Side-chain replacements in an antibody Fv against a DUF3224 protein

The target is a bacterial DUF3224 domain-containing protein: MNAKGTFTIEFRPEPPLDQADGITLARMSGDKRFSGPLEAESAVHMLSARASEHDSAAYVAIERVVGTLGGKRGSFVLVHRGVSDRGQLALTVAVVPDSGTGALRGLSGEMAIAIEDGAHHYDFEYSLPS

The starting Fv, with heavy (H:) and light (L:) chains each numbered sequentially, is: VH: QVQLQESGAELVRPGASVKLSCKASGYTKYNEGFNWVKQRPGQGLEWIGNIDLRRGRANYNQKFKDKATLTVDKSSNTAYIQLSSPTSEDSAVYYCTRYIFFRYYWGQGTTLTVSA VL: DIQLTQSPALMSASPGEKVTMTCSASSSVFGVYWYQQKPRSSPKPWIYLAFYLASGVPARFSGSGSGTSYSLTISSMEAEDAATYYCQQKKDDPVTFGGGTKLELK

Modelled complex:
């Protein structure tokens, strides 16, 4: 099954956890609002590292998404892992196993994220038990 | 390795249309498109607008919507700004920028001089 | 539109002095971006998301603030720090910049 739509995100940056020798470690939190077949809100928690000399970076994030997916109400958790090797990005965003609740119990899937037309887009490929 | 390479300085007569370019290298999936910023001699910075590389949709600062036209060429990863009917008010340095992973990356700027 | 007001517009400092300049937003933003610009040069990214030093920025620089009020601080002024500093927001279109703070060496 597939759900495509947009989201907005409001980050709350914090002072760096560590910043020396061209390396920055940071923690951020944010609020997301998803629109489309996924109509939901989430709180996202992110840790990141940036190596400024060559613009390499990484982040991990966890967010609990609460709302409806394809008309089914519940919640689930997404885990993010992103690594940029001098601008070459590898990103995975996936449902944490067994994190689905309510009508979303048993949810699995992966989400692709893109910035297009001045907006953040999601492309969520998912499965639910019958 | 995010890099923005802007076109060279331009000298144009009033009214002669001019088109400036900005070629990007590096990964683009998570940028918010190309932005254009104007700076007149001795003045501050003004955002002109942005354009999404994939669909070519532009959003303009209202101040510039009748002056500037933003376009992109996806095959060359290049953004353009075209200035209609240039006057001396359009003499400035024009910068392209990109937003990637919470940071802005800037080109070196292109100086446009509109002759008197 | 979100207006950014930088204060002071002009200031000077002697080597070794602590320097603080401010950027006030007309409504809440998600951090600001600071740029350093020297004469005949392009703006250089200096501080991003209110707090984080851009590549090559000396550790004597720091950023602070939240909501509508942000500051850039130099713990000990050096001659090379004389420049104009701009702040920027990206929360809302149009993206806007402050009018700048010109910092001169006394």
């Amino acid at each position: 099954m597939n759900a495509k739509g947009t989201f907005t995100i409001e980050f709350r940056p914090e002072p760096p956890l560590d910043q020396a020798d061209g390396i920055t470690l940071a923690r951020m939190s944010g609020d997301k609002r998803f629109s489309g077949p996924l109509e939901a809100e989430s709180a996202v928690h992110m840790l990141s590292a940036r190596a400024s000399e060559h613009d390499s970076a990484a982040y991990v994030a966890i967010e609990r998404v609460v709302g409806t997916l394809g008309g089914k109400r519940g919640s689930f958790v997404l885990v993010h892992r992103g690594v940029s090797d001098r601008g070459q990005l590898a990103l995975t965003v996936a449902v944490v196993p067994d994190s689905g609740t309510g009508a979303l119990r048993g949810l699995s899937g992966e989400m692709a994220i893109a910035i297009e037309d001045g907006a953040h887009h999601y492309d969520f490929e998912y499965s639910l038990p019958s | 390795q995010v890099q923005l390479q802007e076109s060279g300085a331009e000298l144009v007569r009033p009214g002669a249309s001019v088109k400036l370019s900005c070629k990007a290298s590096g990964y683009t999936k998570y940028n918010e498109g190309f932005n254009w910023v104007k700076q007149r001699p001795g003045q501050g910075l003004e955002w002109i607008g942005n354009i999404d590389l994939r669909r070519g949709r532009a959003n303009y600062n209202q101040k510039f919507k009748d002056k500037a036209t933003l376009t992109v060429d996806k095959s060359s990863n290049t953004a353009y700004i075209q200035l209609s009917s240039p006057t001396s008010e359009d003499s400035a340095v024009y910068y392209c920028t990109r937003y990637i992973f919470f940071r802005y990356y800037w080109g070196q700027g292109t100086t446009l001089t509109v002759s008197a | 539109d979100i207006q950014l007001t930088q204060s002071p517009a002009l200031m000077s400092a002697s080597p070794g002095e602590k320097v603080t300049m401010t950027c006030s937003a007309s409504s809440s933003v998600f951090g600001v971006y600071w740029y350093q610009q020297k004469p005949r040069s392009s703006p250089k990214p200096w501080i991003y998301l209110a707090f984080y030093l851009a590549s090559g920025v000396p550790a004597r620089f720091s950023g602070s603030g939240s909501g509508t009020s942000y500051s850039l601080t130099i713990s000990s002024m050096e001659a090379e720090d004389a420049a104009t500093y701009y702040c920027q927001q990206k929360k809302d279109d149009p993206v806007t910049f402050g009018g700048g703070t010109k910092l001169e060496l006394k």

None of these binders has been made or tested, so all structures and binding effects are predictions.

The first variant combines L:F30→Y and L:Y52→N. Our model estimates that the pair diminishes binding relative to the starting design, which remains the reference. Originally, L:F30 rests against target E10, while L:Y52 in CDR-L2 lies on target P16, T24, A26 and M28 and hydrogen-bonds to the E14 backbone. The variant cannot be placed reliably on the target. Small, polar asparagine may cover that surface poorly, but the two replacements cannot be judged separately.

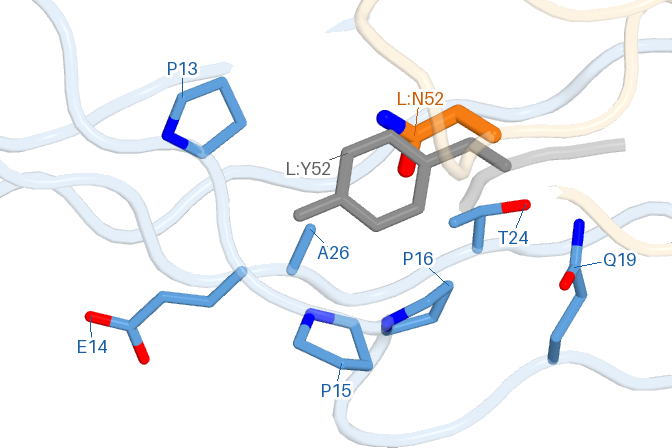
L:Y52→N near target E14, P16, T24 and A26, with the old side chain gray, the new one orange and target residues blue. Each close-up shows one of several predicted models, with close polar atoms joined by dashes; a bond that most other predictions lack is treated as absent in the text.

Status of H:R55→E in CDR-H2: predicted affinity stays about level with the reference. The arginine only grazes target E116 and D117, and the glutamate finds no lasting partner. Elsewhere, H:E32 loses contact with target I115. Tolerance of a charge reversal suggests that this side chain contributes little here. The reference keeps arginine.

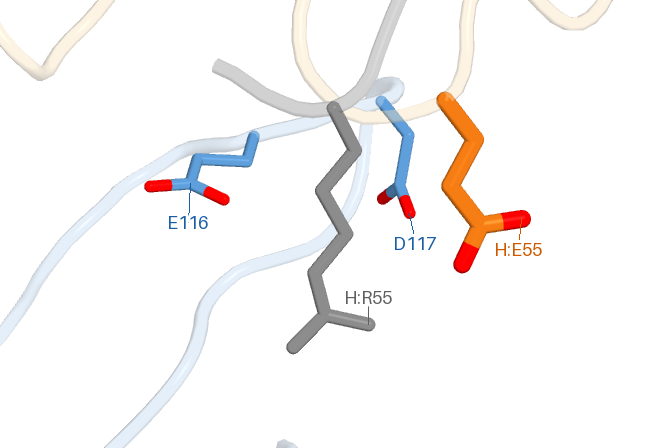
H:R55→E beside target E116 and D117.

Here's what L:F51→I does to this binder: it sharply lowers predicted affinity. In CDR-L2, the phenylalanine lies along target P13, E14 and P15, whereas isoleucine leaves the model without a dependable complex. Aromatic faces stack well on proline rings, and a branched aliphatic side chain probably cannot reproduce that fit. Phenylalanine stays.

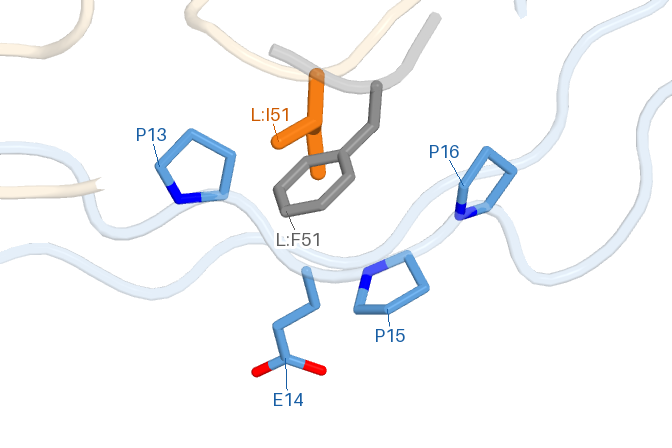
L:F51→I with target P13, E14, P15 and P16.

L:F30→D on the binder: predicted binding is up against the reference. The CDR-L1 phenylalanine leans on target E10, and the aspartate instead puts a negative charge near that same acid. Like charges normally repel, so the contacts do not explain the gain. This variant becomes the reference.

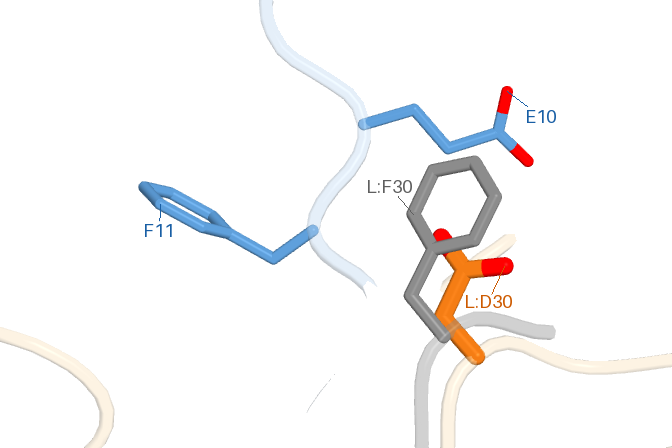
L:F30→D near target E10 and F11.

According to the prediction, L:F51→Y with L:Y52→F makes the binder far worse at holding the target. The pair adds a hydroxyl to the ring lying on target P13 through P15 and removes one from the residue that hydrogen-bonds to the E14 backbone. No trustworthy arrangement emerges, although both positions remain aromatic. Either replacement could be responsible, and neither is kept.

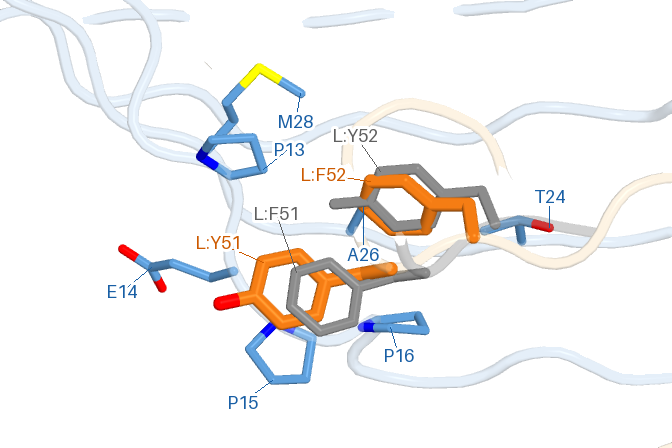
L:F51→Y and L:Y52→F with target P13 through P16, T24, A26 and M28.

Our model estimates that L:Y52→F alone greatly diminishes binding. Phenylalanine retains a ring that could cover target P16, T24, A26 and M28, yet the binder's placement again becomes uncertain. Only the hydroxyl is missing, which points to the hydrogen bond with the target E14 backbone as an important anchor. The reference keeps tyrosine.

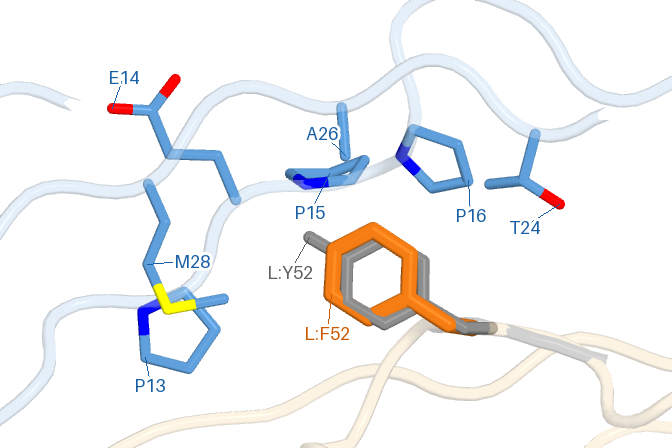
L:Y52→F among target E14, P16, T24, A26 and M28.

Status of L:L53→I in CDR-L2: predicted affinity falls below that of the reference. Both residues touch target Q19 and hydrogen-bond to it through their backbone, so the contacts offer no clear cause. Isoleucine branches closer to the main chain and may sit less comfortably in this loop. Leucine is retained.

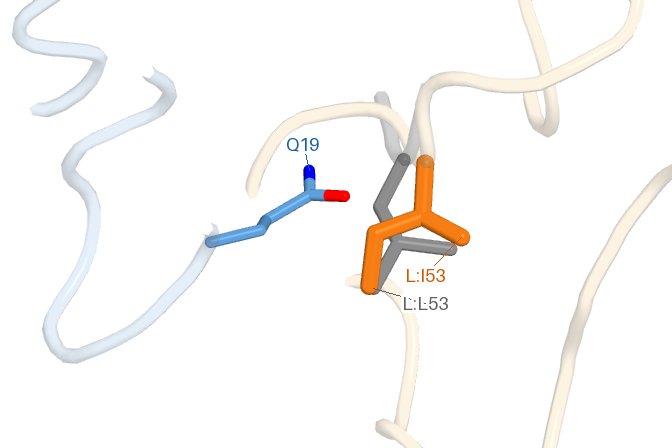
L:L53→I next to target Q19.

Here's what L:L49→Y does to this binder: it lowers modelled affinity. In the reference, this CDR-L2 leucine touches target P13. Tyrosine reaches F11 and M28 as well, and H:R55 gains a salt bridge to target D117. These additions do not account for the loss, though the larger ring may disturb the fit of its neighbours. More contact need not make a better design, and the replacement is dropped.

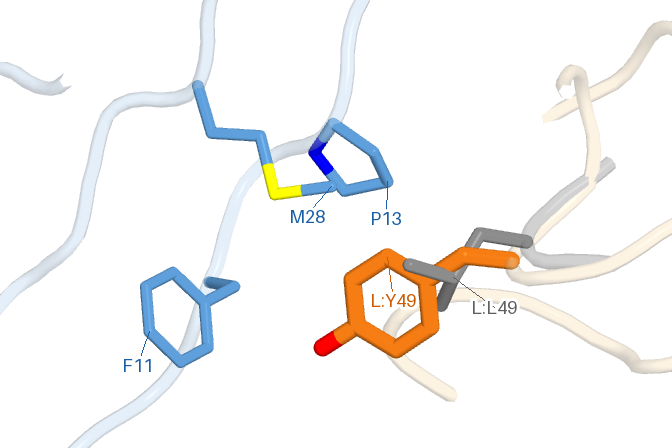
L:L49→Y with target F11, P13 and M28.

H:N31→K on the binder: computed binding rises above the reference. The CDR-H1 asparagine only brushes target E116, whereas the lysine's backbone hydrogen-bonds to the backbone of target D117. H:Y27 also settles against target G87. A positive side chain plausibly suits this acidic stretch and helps bring the main chains together. The replacement joins L:F30→D in the reference.

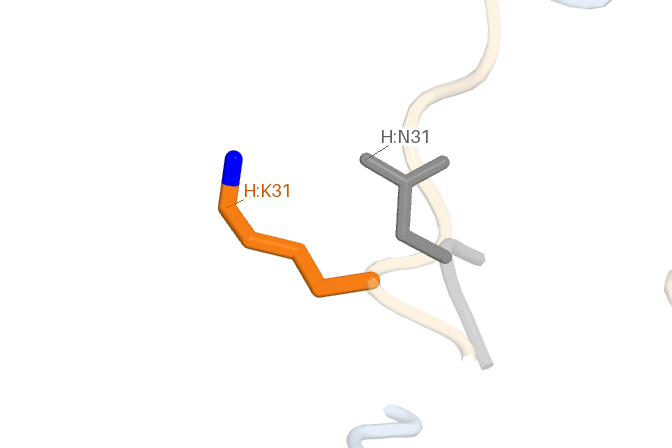
H:N31→K, with no target residue near enough to be drawn.

According to the prediction, H:R54→Y with L:D93→G makes the binder better at holding the target. In CDR-H2, position 54 gives up its salt bridge to target E116 but keeps its backbone hydrogen bond to D117, and the H:R55 backbone now bonds to D117 too. In CDR-L3, position 93 has no persistent target contact before or after. Improved backbone bonding may outweigh the lost charge pair, but neither replacement can be credited alone. Both are carried forward.

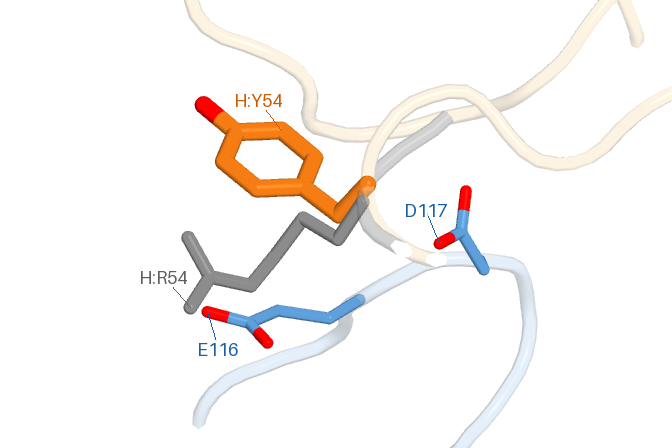
H:R54→Y beside target E116 and D117.

Our model estimates that H:G33→T with L:Y52→M severely diminishes binding. In the reference, H:G33 in CDR-H1 scarcely reaches target D117, while L:Y52 covers target P13, P16, T24, A26 and M28 and bonds to the E14 backbone. The variant has no well-defined bound position. Methionine lacks both ring and hydroxyl, a likely cause, although threonine's added bulk may also matter. The reference is unchanged.

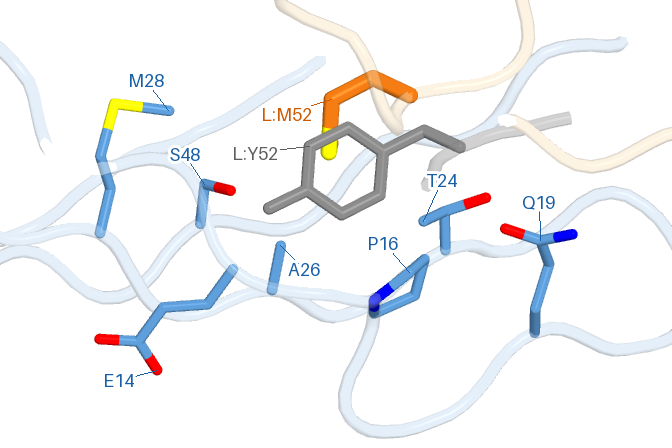
L:Y52→M near target E14, P16, T24, A26 and M28.

Status of L:D30→Y: predicted affinity drops far below the reference. Tyrosine removes the like-charge pairing with target E10 and rests against that residue, much as the original phenylalanine does. This looks favorable, so once more the contacts do not explain the result. Aspartate outperforms both aromatic residues here, perhaps through an effect on CDR-L1 itself, and it stays.

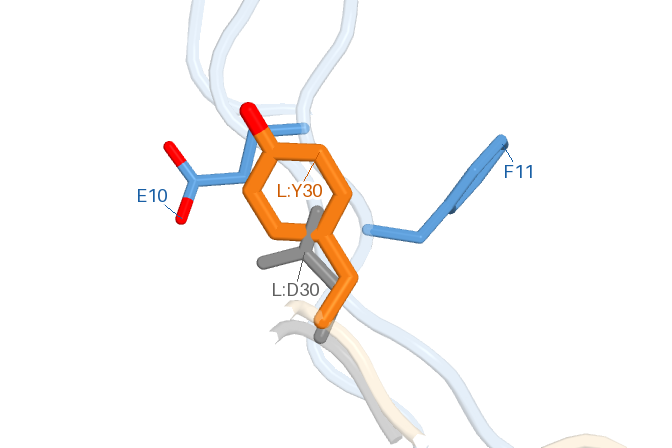
L:D30→Y near target E10 and F11.

Here's what the framework replacement L:Y48→F does to this binder: it greatly lowers expected affinity. Either residue makes only glancing contact with target R50, but the surroundings shift. H:F101 no longer rests on R50, and L:Y52 leaves target P13, while L:F51 picks up P16. The hydroxyl may therefore help keep CDR-H3 and CDR-L2 seated. Tyrosine remains in the reference.

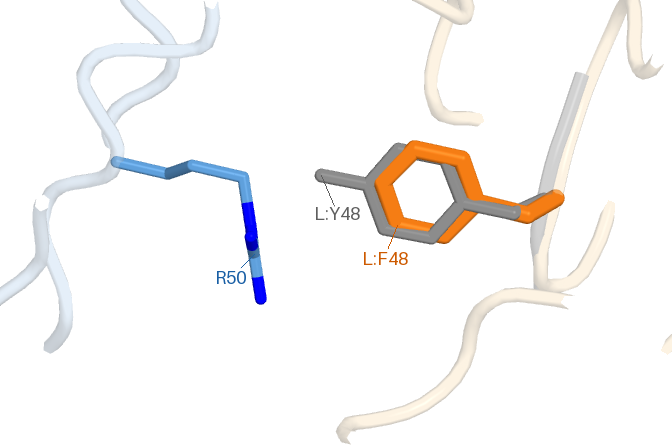
L:Y48→F beside target R50.

L:Y52→W on the binder: predicted binding is down steeply from the reference. Tyrosine fits against target P13, P16, T24, A26 and M28 while bonding to the E14 backbone, but tryptophan yields no reliable complex. Although it is aromatic and can donate a hydrogen bond, it is probably too bulky or presents its donor in an unsuitable direction. It is not adopted.

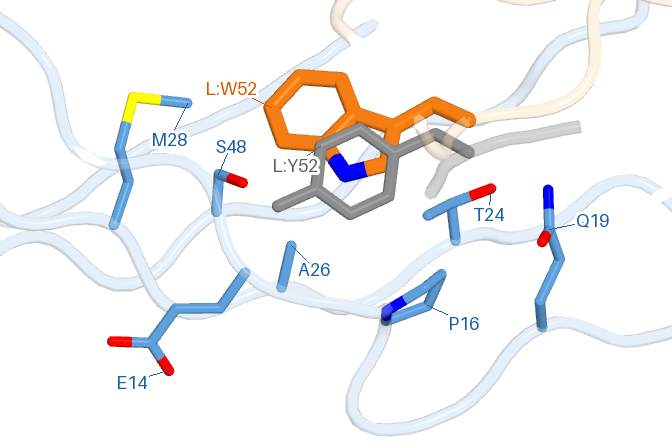
L:Y52→W among target E14, P16, T24, A26 and M28.

According to the prediction, H:Y27→R with H:D52→G makes the binder better at holding the target. In CDR-H1, position 27 trades contact with target G87 for contact with R86, and H:T28 takes over at G87. Arginines can lie against each other despite their shared charge. In CDR-H2, glycine removes an acid pressed against target D117 and hardly contacts that residue, plausibly relieving repulsion. Either or both could supply the gain, and both enter the reference.

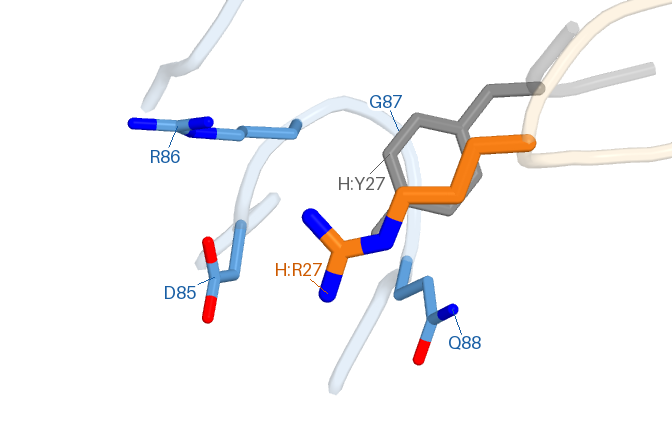
H:Y27→R with target D85, R86, G87 and Q88.

This variant is the best overall and is predicted to bind far better than the starting design. It carries H:Y27→R, H:N31→K, H:D52→G, H:R54→Y, L:F30→D and L:D93→G.

Its sequence is: VH: QVQLQESGAELVRPGASVKLSCKASGRTKYKEGFNWVKQRPGQGLEWIGNIGLYRGRANYNQKFKDKATLTVDKSSNTAYIQLSSPTSEDSAVYYCTRYIFFRYYWGQGTTLTVSA VL: DIQLTQSPALMSASPGEKVTMTCSASSSVDGVYWYQQKPRSSPKPWIYLAFYLASGVPARFSGSGSGTSYSLTISSMEAEDAATYYCQQKKDGPVTFGGGTKLELK

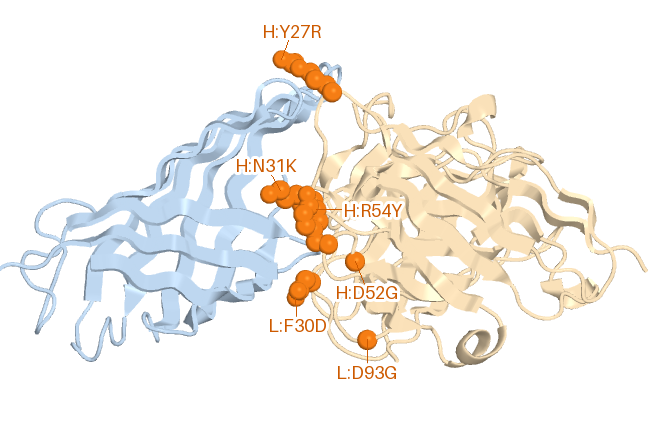
The whole final complex, with the target pale blue, the binder pale orange and side chains that differ from the start as orange spheres.

Against this target, the predictions favor a closely fitted CDR-L2 over the proline-rich stretch from P13 to P16 and nearby T24, A26 and M28. That means tyrosine, with both ring and hydroxyl, at L:52, phenylalanine at L:51, and leucines at L:49 and L:53. They also favor keeping L:Y48, which hydrogen-bonds to target R50 in the final model. CDR-H3 is never varied, but it supplies aromatic packing from H:F102 onto target F11 and M28, while H:R103 and H:Y105 meet target D55 with a salt bridge and a hydrogen bond.

Around acidic target E116 and D117, the predictions favor lysine at H:31, which ends up salt-bridged to E116, and backbone hydrogen bonds to D117 from H:K31, H:L53, H:Y54 and H:R55. Support for H:R27 with H:G52, and for H:Y54 with L:G93, applies only to the pairs. Aspartate is preferred at L:30, for reasons the contacts leave open. The predictions argue against an aromatic residue at L:30, tyrosine at L:49, isoleucine at L:51 or L:53, and removing the hydroxyl from L:Y48 or L:Y52.